Mutating an antibody Fv against a CoA-binding protein

The target is a CoA-binding protein from Actinomycetota, or possibly one domain of it. The antibody's site spans a loop, the helix that follows it, and neighboring surface from later in the chain.

Target sequence: MESLKDKNKTIALVGASNDPTKYGNKILLNLKSKGFNVVPINNKEEEIDGSPSYRSVTDIKDCPSIINFVVPPNIGIEITKDLVEKGYDNFWYQPGAESEEISNYLKEQGKNYIDDQCIMVVAK

Starting heavy and light variable domains: VH: QVQLVQSGAEVKKPGASVKVSCKASGYDFTIYNINWVRQATGQGLEWMGWMDPFSGKTGYAQKFQGRVTMTRNTSISTAYMELSSLRSEDTAVYYCARLSIALPGFTSAGLDVWGQGTTVTVSS VL: QSVLTQPPSVSAAPGQKVTISCSGSSSLLGRNDVYWYQQLPGTAPKLLIYSNNKRPSGIPDRFSGSKSGTSATLGITGLQTGDEADYYCGTSESSGTYYEVFGGGTKLTVL

The two are predicted to dock like this:
């Protein structure tokens, strides 16, 4: 919540997409139109909606204040474990991206996460 | 109830333009993309393009590039399609349709809500 | 060119079963899910089947779909006179520039 008040902070969007049938496309366009600094993370595209895409959160120069996940949980759990191991925090899972496996892991690791809210609804 | 309601029939001369409106109700207009599809009498469905109501971003079928403009007014939940330099071959019923969104791990339901159609007749 | 091919017409008696085919290229149907739309006379199309074989809420289970390779099939059992309509297959291509493609349509007559 508090990290959404500073629009200069970086939001990493894991599962951003150029495909307009995908949730990752709608989230990217929504947050960009609201003036947020959103960095798309996608391991198959070099550019998403005119923004450079990065293959991993670890490739971003700035430490993101929010890591927003919009990938299936079986993909997200592996990315989550890698990022936790590398000291990242402030995870946010969109509807359909959350799982008990992910939340149990993050609880065990003492990390901050949100898995019951849509960022498009909360972000102003 | 979710619905799309279009403007009434139009009769135009060759070389004129037509602007068809599509008013959405029963859902958040800004979340779902709007597609436009036309159908000449006794013919099949022809895709014209799409528009994201939140950002205003569009994509047009190559056949209509340069003649079609798709816009919206989010304050009244209304999408618009304008077709210029009309020809007799543009005589058709024009539909707006809502594109569903695929959550992580799911397939989009395609064009899940359609307007009633707007008949445009181009005659000299 | 990336065209979805359907028979122009099919017919069957009330209570019978009918199938409607849709074929396309491997680059189109081989990679993408198929949708089916029903268009009753004088009305807008209505989504009937998505994701090859799934029904939206309110579509009875006598409508079914399948896809194998570059071919898709809409099945309708227990035909009713109210099923007389045009049926369109369609697909979304989104690996590059997004666009929608429709088949030419099939007119179903219930005799």
């Amino acid at each position: 919540m508090e990290s959404l008040k500073d629009k200069n902070k970086t939001i990493a969007l894991v599962g951003a997409s150029n495909d307009p049938t995908k949730y990752g496309n709608k989230i990217l366009l929504n947050l960009k139109s609201k003036g947020f600094n959103v960095v798309p993370i996608n391991n198959k595209e070099e550019e998403i909606d005119g923004s450079p895409s990065y293959r991993s959160v670890t490739d971003i120069k700035d430490c993101p204040s929010i890591i927003n996940f919009v990938v299936p949980p079986n993909i997200g759990i592996e990315i989550t474990k890698d990022l936790v191991e590398k000291g990242y925090d402030n995870f946010w899972y969109q509807p359909g991206a959350e799982s008990e496996e992910i939340s149990n892991y993050l609880k065990e690791q003492g990390k901050n996460y949100i898995d019951d809210q849509c960022i498009m609804v909360v972000a102003k | 109830q979710v619905q799309l309601v279009q403007s009434g029939a139009e009769v135009k001369k060759p070389g004129a333009s037509v602007k068809v409106s599509c008013k959405a109700s029963g859902y958040d207009f800004t979340i779902y993309n709007i597609n436009w599809v036309r159908q000449a009498t006794g013919q099949g469905l022809e895709w014209m393009g799409w528009m994201d109501p939140f950002s205003g971003k569009t994509g047009y079928a190559q056949k209509f590039q340069g003649r079609v403009t798709m816009t919206r007014n989010t304050s009244i939940s209304t999408a618009y399609m304008e077709l210029s330099s009309l020809r007799s071959e543009d005589t058709a019923v024009y539909y707006c349709a809502r594109l569903s969104i695929a959550l992580p791990g799911f397939t989009s339901a395609g064009l899940d809500v359609w307007g009633q159609g707007t008949t445009v007749t181009v005659s000299s | 060119q990336s065209v979805l091919t359907q028979p122009p017409s099919v017919s069957a008696a009330p209570g019978q079963k009918v199938t409607i085919s849709c074929s396309g290229s491997s680059s189109l149907l081989g990679r993408n899910d198929v949708y089916w739309y029903q268009q009753l006379p004088g009305t807008a199309p209505k989504l009937l089947i998505y994701s090859n074989n799934k029904r939206p809420s309110g579509i009875p289970d006598r409508f079914s779909g399948s896809k194998s390779g570059t071919s898709a099939t809409l099945g309708i059992t227990g035909l009713q006179t109210g099923d007389e309509a045009d049926y369109y297959c369609g697909t979304s291509e989104s690996s590059g520039t997004y666009y929608e493609v429709f088949g030419g349509g099939t007119k179903l007559t219930v005799l």

Numbering is sequential along each chain. All structures and binding effects are computed rather than measured, and may be mistaken. Each candidate is made from the incumbent, the best design so far, and compared with it.

The first candidate combines heavy T30E and A102W. Thr30 in CDR-H1 grazes target Lys26, while Ala102 in CDR-H3 forms backbone-to-backbone hydrogen bonds with target Thr21 and Tyr23. Relative to the incumbent, the pair is predicted to be very detrimental to binding. No reliable pose emerges, and neither mutation can be blamed alone.

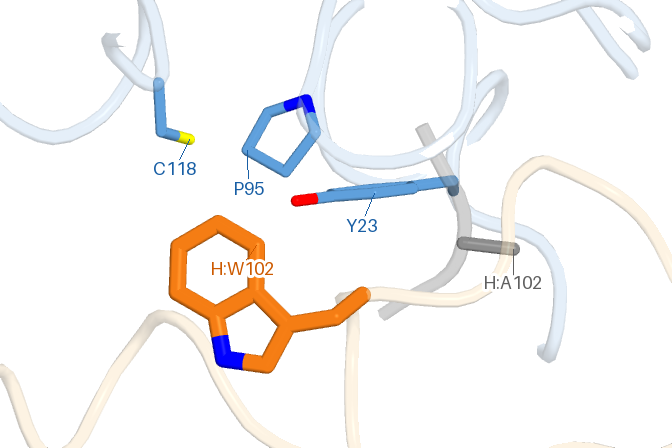
Heavy A102W is shown near target Tyr23, Pro95 and Cys118, with the old binder laid onto the new pose, the old side chain gray, the new one orange and the target residues blue. Throughout, dashed lines are the polar contacts of just the one model drawn; only those that persist from model to model count as bonds in the text.

Light S94Y replaces a CDR-L3 serine that lies against target Asp19 and hydrogen-bonds to it. Against the incumbent, it is expected to lose on binding. The complex is too uncertain to show why.

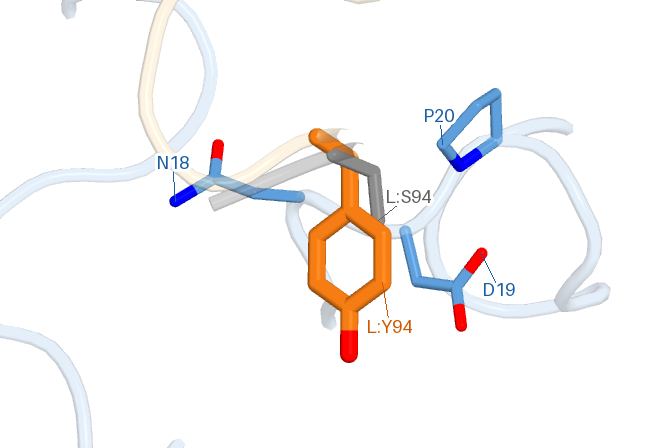
Light S94Y appears beside target Asn18, Asp19 and Pro20, with the old binder laid onto the new pose.

Heavy I31V shortens a CDR-H1 residue whose backbone hydrogen-bonds to target Lys26. It makes the antibody a much poorer predicted binder. The model cannot place this candidate with confidence, and a backbone contact does not explain why one methyl group matters so much.

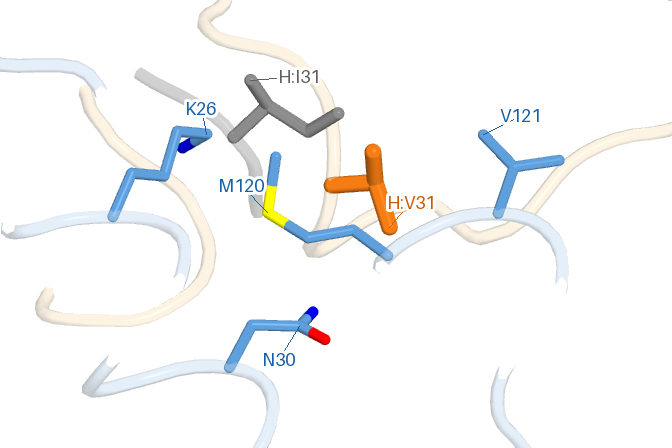
Heavy I31V is shown with target Lys26, Asn30, Met120 and Val121.

Heavy P104G comes with light Y98F. Heavy Pro104 nestles among target Val70, Val71, Pro72, Gly96 and Ala97, and light Tyr98 rests on target Pro20 and Thr21. The pair is predicted to be detrimental to binding. No dependable pose results. Glycine may give up packing and loosen CDR-H3, although the missing tyrosine hydroxyl could also matter.

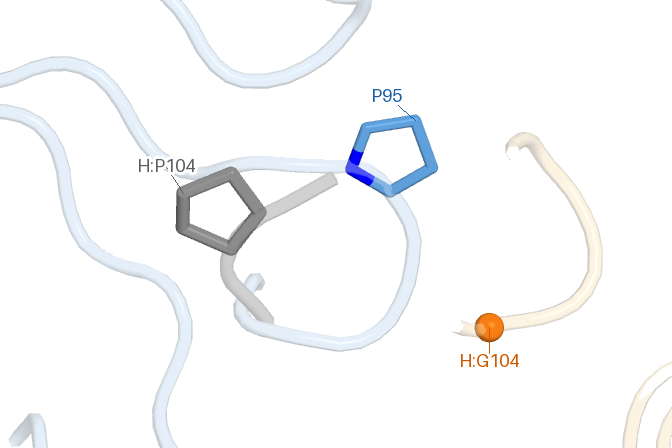
Heavy P104G appears near target Pro95, with the old binder laid onto the new pose.

The next candidate joins heavy F106E to light S94Y. Heavy Phe106 only brushes target Lys22, and light Ser94 hydrogen-bonds to target Asp19. The pair wins on predicted binding and becomes the incumbent. Light Tyr94 lies against target Asp19 and Pro20, while heavy Glu106 has no lasting target contact. Since S94Y alone fares poorly, F106E appears to make the difference, for reasons the contacts do not reveal.

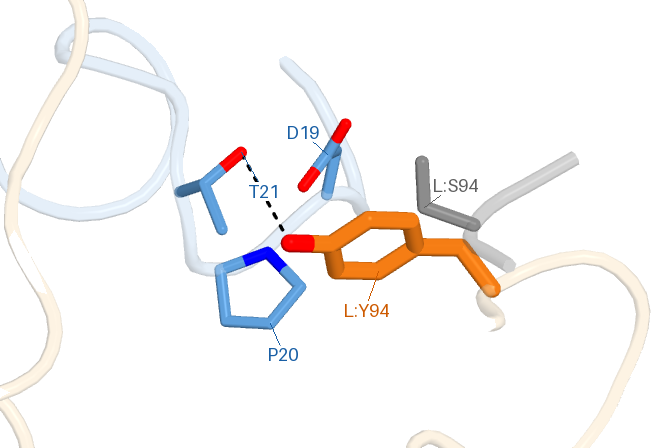
Light S94Y is shown with target Asp19, Pro20 and Thr21.

Heavy F54L alters a CDR-H2 residue that leans on Asn30, Ser33 and Lys34 of the target helix. It makes the antibody a better predicted binder and is kept. Leu54 meets target Leu29, Asn30 and Ser33, so a branched aliphatic side chain may fit this helix face better than a flat ring. Meanwhile, target Thr21 gains packing from light Tyr98 and loses it from heavy Ser108.

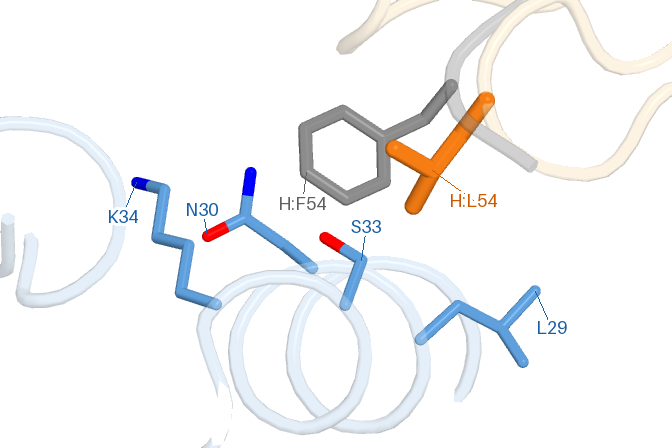
Heavy F54L is shown with target Leu29, Asn30, Ser33 and Lys34.

Heavy N33D puts a charge in CDR-H1, where Asn33 hydrogen-bonds to target Lys26 and the backbone of target Pro20. It is expected to be detrimental to binding. Asp33 forms a salt bridge with that lysine, but the lysine loses its salt bridge to heavy Asp52 and its bond to the heavy Ile31 backbone. The new ion pair seems to displace more than it supplies.

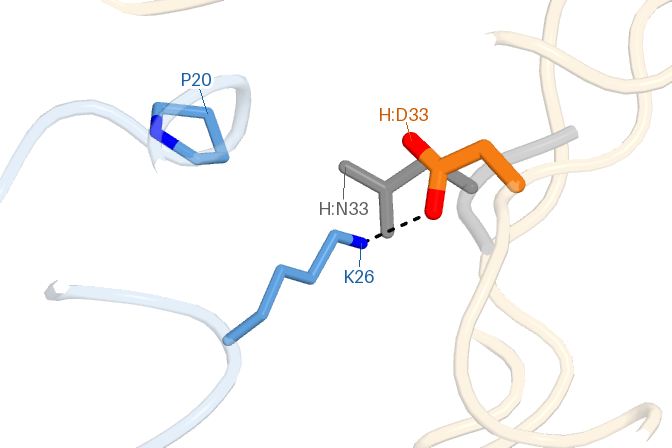
Heavy N33D is shown with target Pro20 and Lys26.

Heavy L99T and I101S change two CDR-H3 residues: Leu99 touches target Thr21, and Ile101 touches target Tyr23 and Lys26. Against the incumbent, the pair loses heavily on predicted binding. Thr99 makes no persistent contact, and Ser101 reaches only the tyrosine. Lost nonpolar packing is a plausible cause, though each mutation's share is unknown.

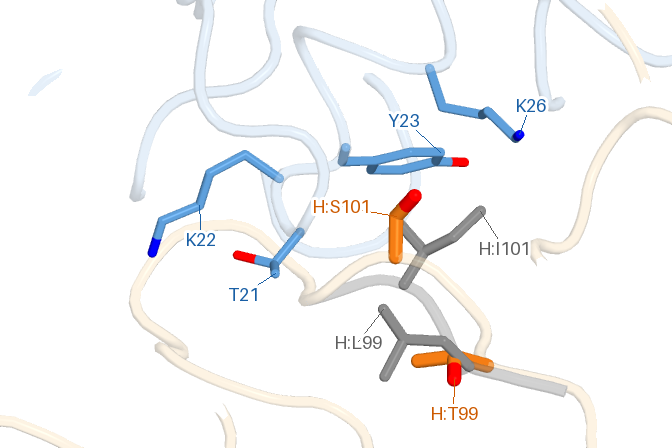
Heavy L99T and I101S are shown with target Thr21, Lys22, Tyr23 and Lys26.

Heavy I31L is paired with light Y98R. The heavy Ile31 backbone bonds to target Lys26, and light Tyr98 covers target Pro20 and Thr21. Together the mutations give a poorer predicted binder. Leu31 reaches target Met120 but lacks the backbone bond. Arg98 keeps the tyrosine's contacts and adds a salt bridge to target Asp19, while light Tyr94 slips off target Pro20. These losses may outweigh the added contacts.

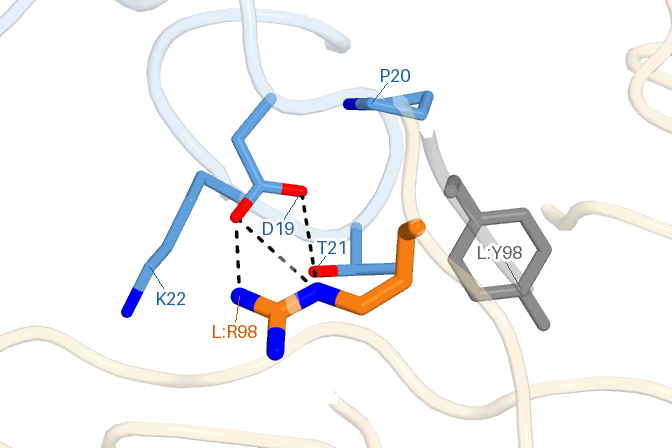
Light Y98R is shown with target Asp19, Pro20, Thr21 and Lys22.

Heavy I101P and A102K alter adjacent residues. Ile101 sits against target Tyr23 and Lys26, and Ala102 pairs with the backbone of target Thr21 and Tyr23. The combination is predicted to be neutral for binding, so the incumbent stays. All these contacts survive, Lys102 adds packing against target Thr21 and Lys22, and heavy Thr30 gains a backbone hydrogen bond to target Lys26. The extra contacts bring no evident advantage.

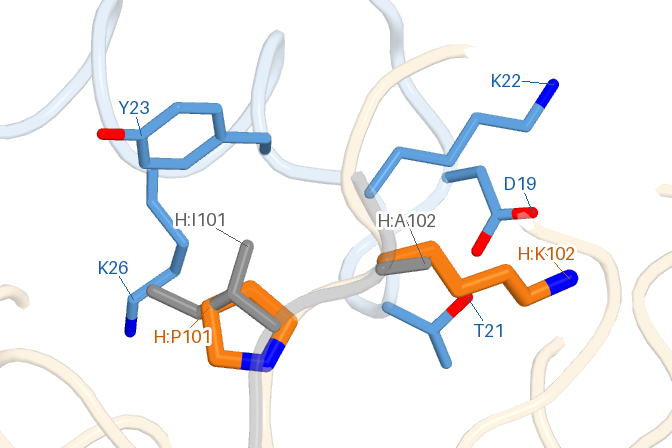
Heavy I101P and A102K are shown with target Thr21, Lys22, Tyr23 and Lys26.

Heavy N33L removes the amide that hydrogen-bonds to target Pro20 and Lys26. Against the incumbent, it is expected to win on binding, and it is carried forward. Leu33 presses against target Pro20 and Thr21, although heavy Leu54 loses touch with target Ser33. The proline ring and threonine methyl group probably suit a nonpolar partner better than either asparagine or aspartate.

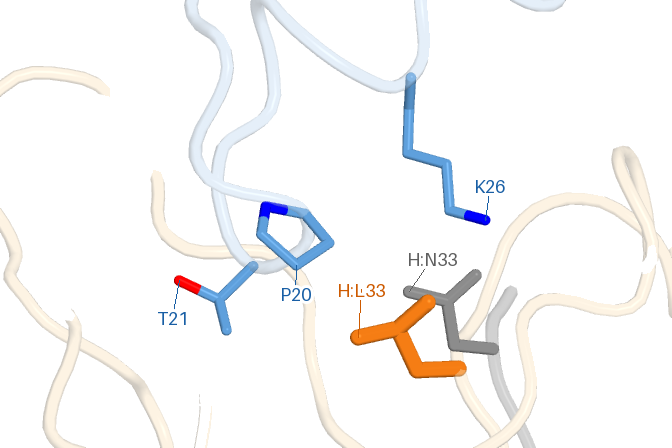
Heavy N33L is shown with target Pro20, Thr21 and Lys26.

Heavy I31W comes with heavy A102Q. In the incumbent, Ile31 touches target Met120 as well as bonding to target Lys26, and Ala102 pairs with the backbone of target Thr21. The mutations make a better predicted binder, and both are kept. Trp31 retains the backbone bond and spans target Met120 and Val121. Gln102 only skims the target, and a backbone bond between heavy Glu106 and target Lys22 is lost. The indole's broader hydrophobic contact may explain the gain, but no candidate isolates it.

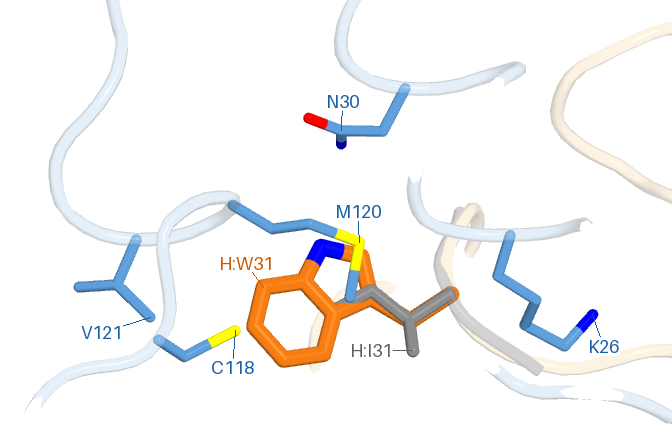
Heavy I31W is shown with target Lys26, Met120 and Val121.

Heavy L33G and G105R replace the leucine lying on target Pro20 and Thr21 and a CDR-H3 glycine with no regular partner. The pair is predicted to be detrimental to binding. Gly33 merely grazes target Lys26, while Arg105 reaches target Pro73 and heavy Leu54 regains target Ser33. These additions may not repay the loss of the leucine's packing.

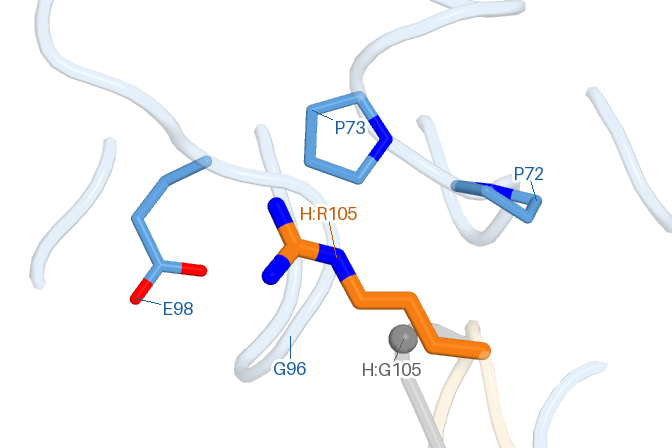
Heavy G105R is shown with target Pro72, Pro73, Gly96 and Glu98.

Heavy W31E and L33Q make CDR-H1 more polar. Trp31 contacts target Lys26, Met120 and Val121, and Leu33 contacts target Pro20 and Thr21. Against the incumbent, the pair loses by a wide margin on predicted binding. Glu31 scarcely reaches the lysine and Gln33 keeps only the proline, though heavy Leu54 again touches target Ser33. Lost hydrophobic contact and the missing backbone bond are likely causes.

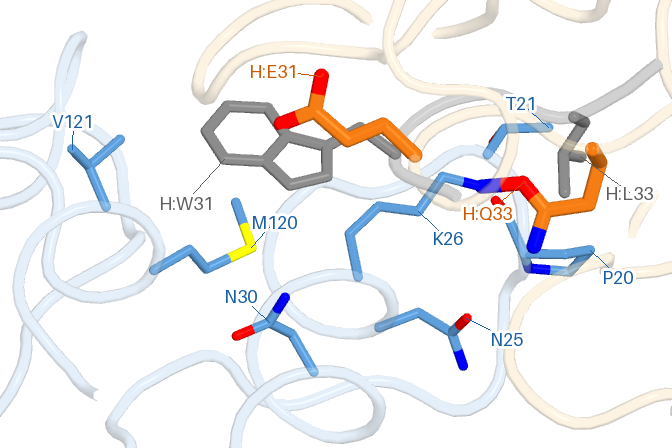
Heavy W31E and L33Q are shown with target Pro20, Thr21, Lys26, Met120 and Val121.

Heavy I101R and G105S change the isoleucine resting on target Tyr23 and the glycine that lacks a steady contact. They give an equivalent predicted binder and are not adopted. Arg101 still lies on the tyrosine, which heavy Pro104 now also touches, and Ser105 brushes target Pro72. The aliphatic stem of arginine can apparently stand in for isoleucine.

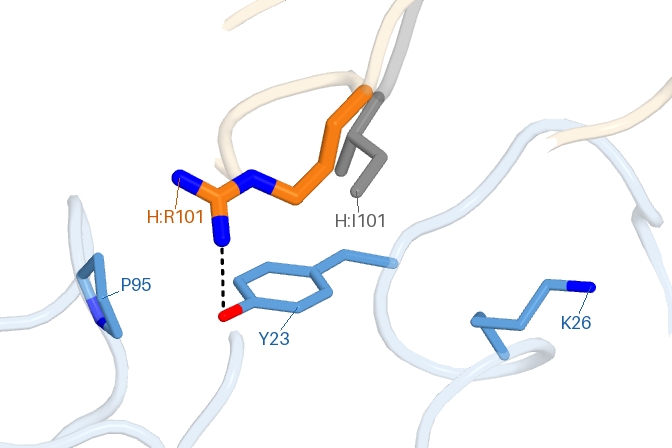
Heavy I101R is shown with target Tyr23, Lys26 and Pro95.

Light Y94S restores serine where the tyrosine covers target Asn18, Asp19 and Pro20. It is predicted to be neutral for binding, and the incumbent stays. Ser94 hydrogen-bonds to target Asp19, which may offset the lost packing in this background.

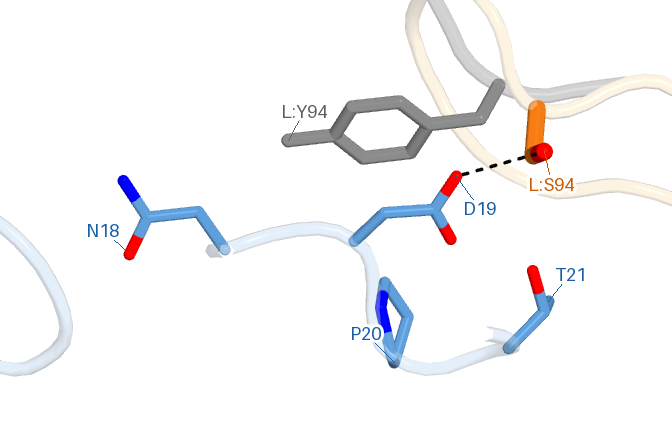
Light Y94S is shown with target Asn18, Asp19, Pro20 and Thr21.

The best design overall carries heavy I31W, N33L, F54L, A102Q and F106E with light S94Y. Its predicted binding is far better than that of the start, and its interface is modelled with confidence.

Final sequence: VH: QVQLVQSGAEVKKPGASVKVSCKASGYDFTWYLINWVRQATGQGLEWMGWMDPLSGKTGYAQKFQGRVTMTRNTSISTAYMELSSLRSEDTAVYYCARLSIQLPGETSAGLDVWGQGTTVTVSS VL: QSVLTQPPSVSAAPGQKVTISCSGSSSLLGRNDVYWYQQLPGTAPKLLIYSNNKRPSGIPDRFSGSKSGTSATLGITGLQTGDEADYYCGTSEYSGTYYEVFGGGTKLTVL

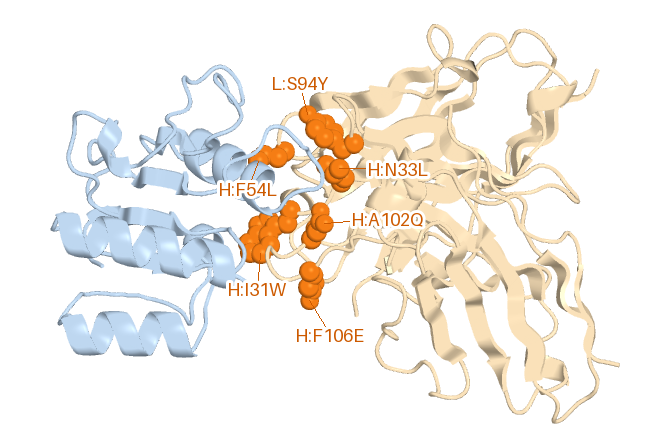
The whole final complex is shown with the target pale blue, the binder pale orange and the side chains that differ from the start as orange spheres.

The predictions favor a largely nonpolar grip on this target. Its Pro20 and Thr21 are surrounded by heavy Leu33, Trp50 and Leu99 and light Tyr98. Heavy Ile101 and Leu103 meet target Tyr23, and heavy Pro104 fits against the target loops bearing Val70 and Gly96. Leucine is preferred at heavy 33 and 54, the latter facing target Leu29 and Asn30. Tryptophan at heavy 31 appears to suit target Met120 and Val121 while preserving the backbone bond to target Lys26.

There is more latitude at heavy 101, where candidates with proline or arginine hold level, and at light 94, where tyrosine and serine tie in the final background. Heavy 106 favors glutamate over phenylalanine in the one setting tested, without a clear structural reason. The predictions argue against valine at heavy 31 and aspartate at heavy 33. On the evidence of paired mutations, they also discourage trimming the packing side chains of CDR-H3, making heavy 31 and 33 polar, or adding a salt bridge at the expense of existing contacts.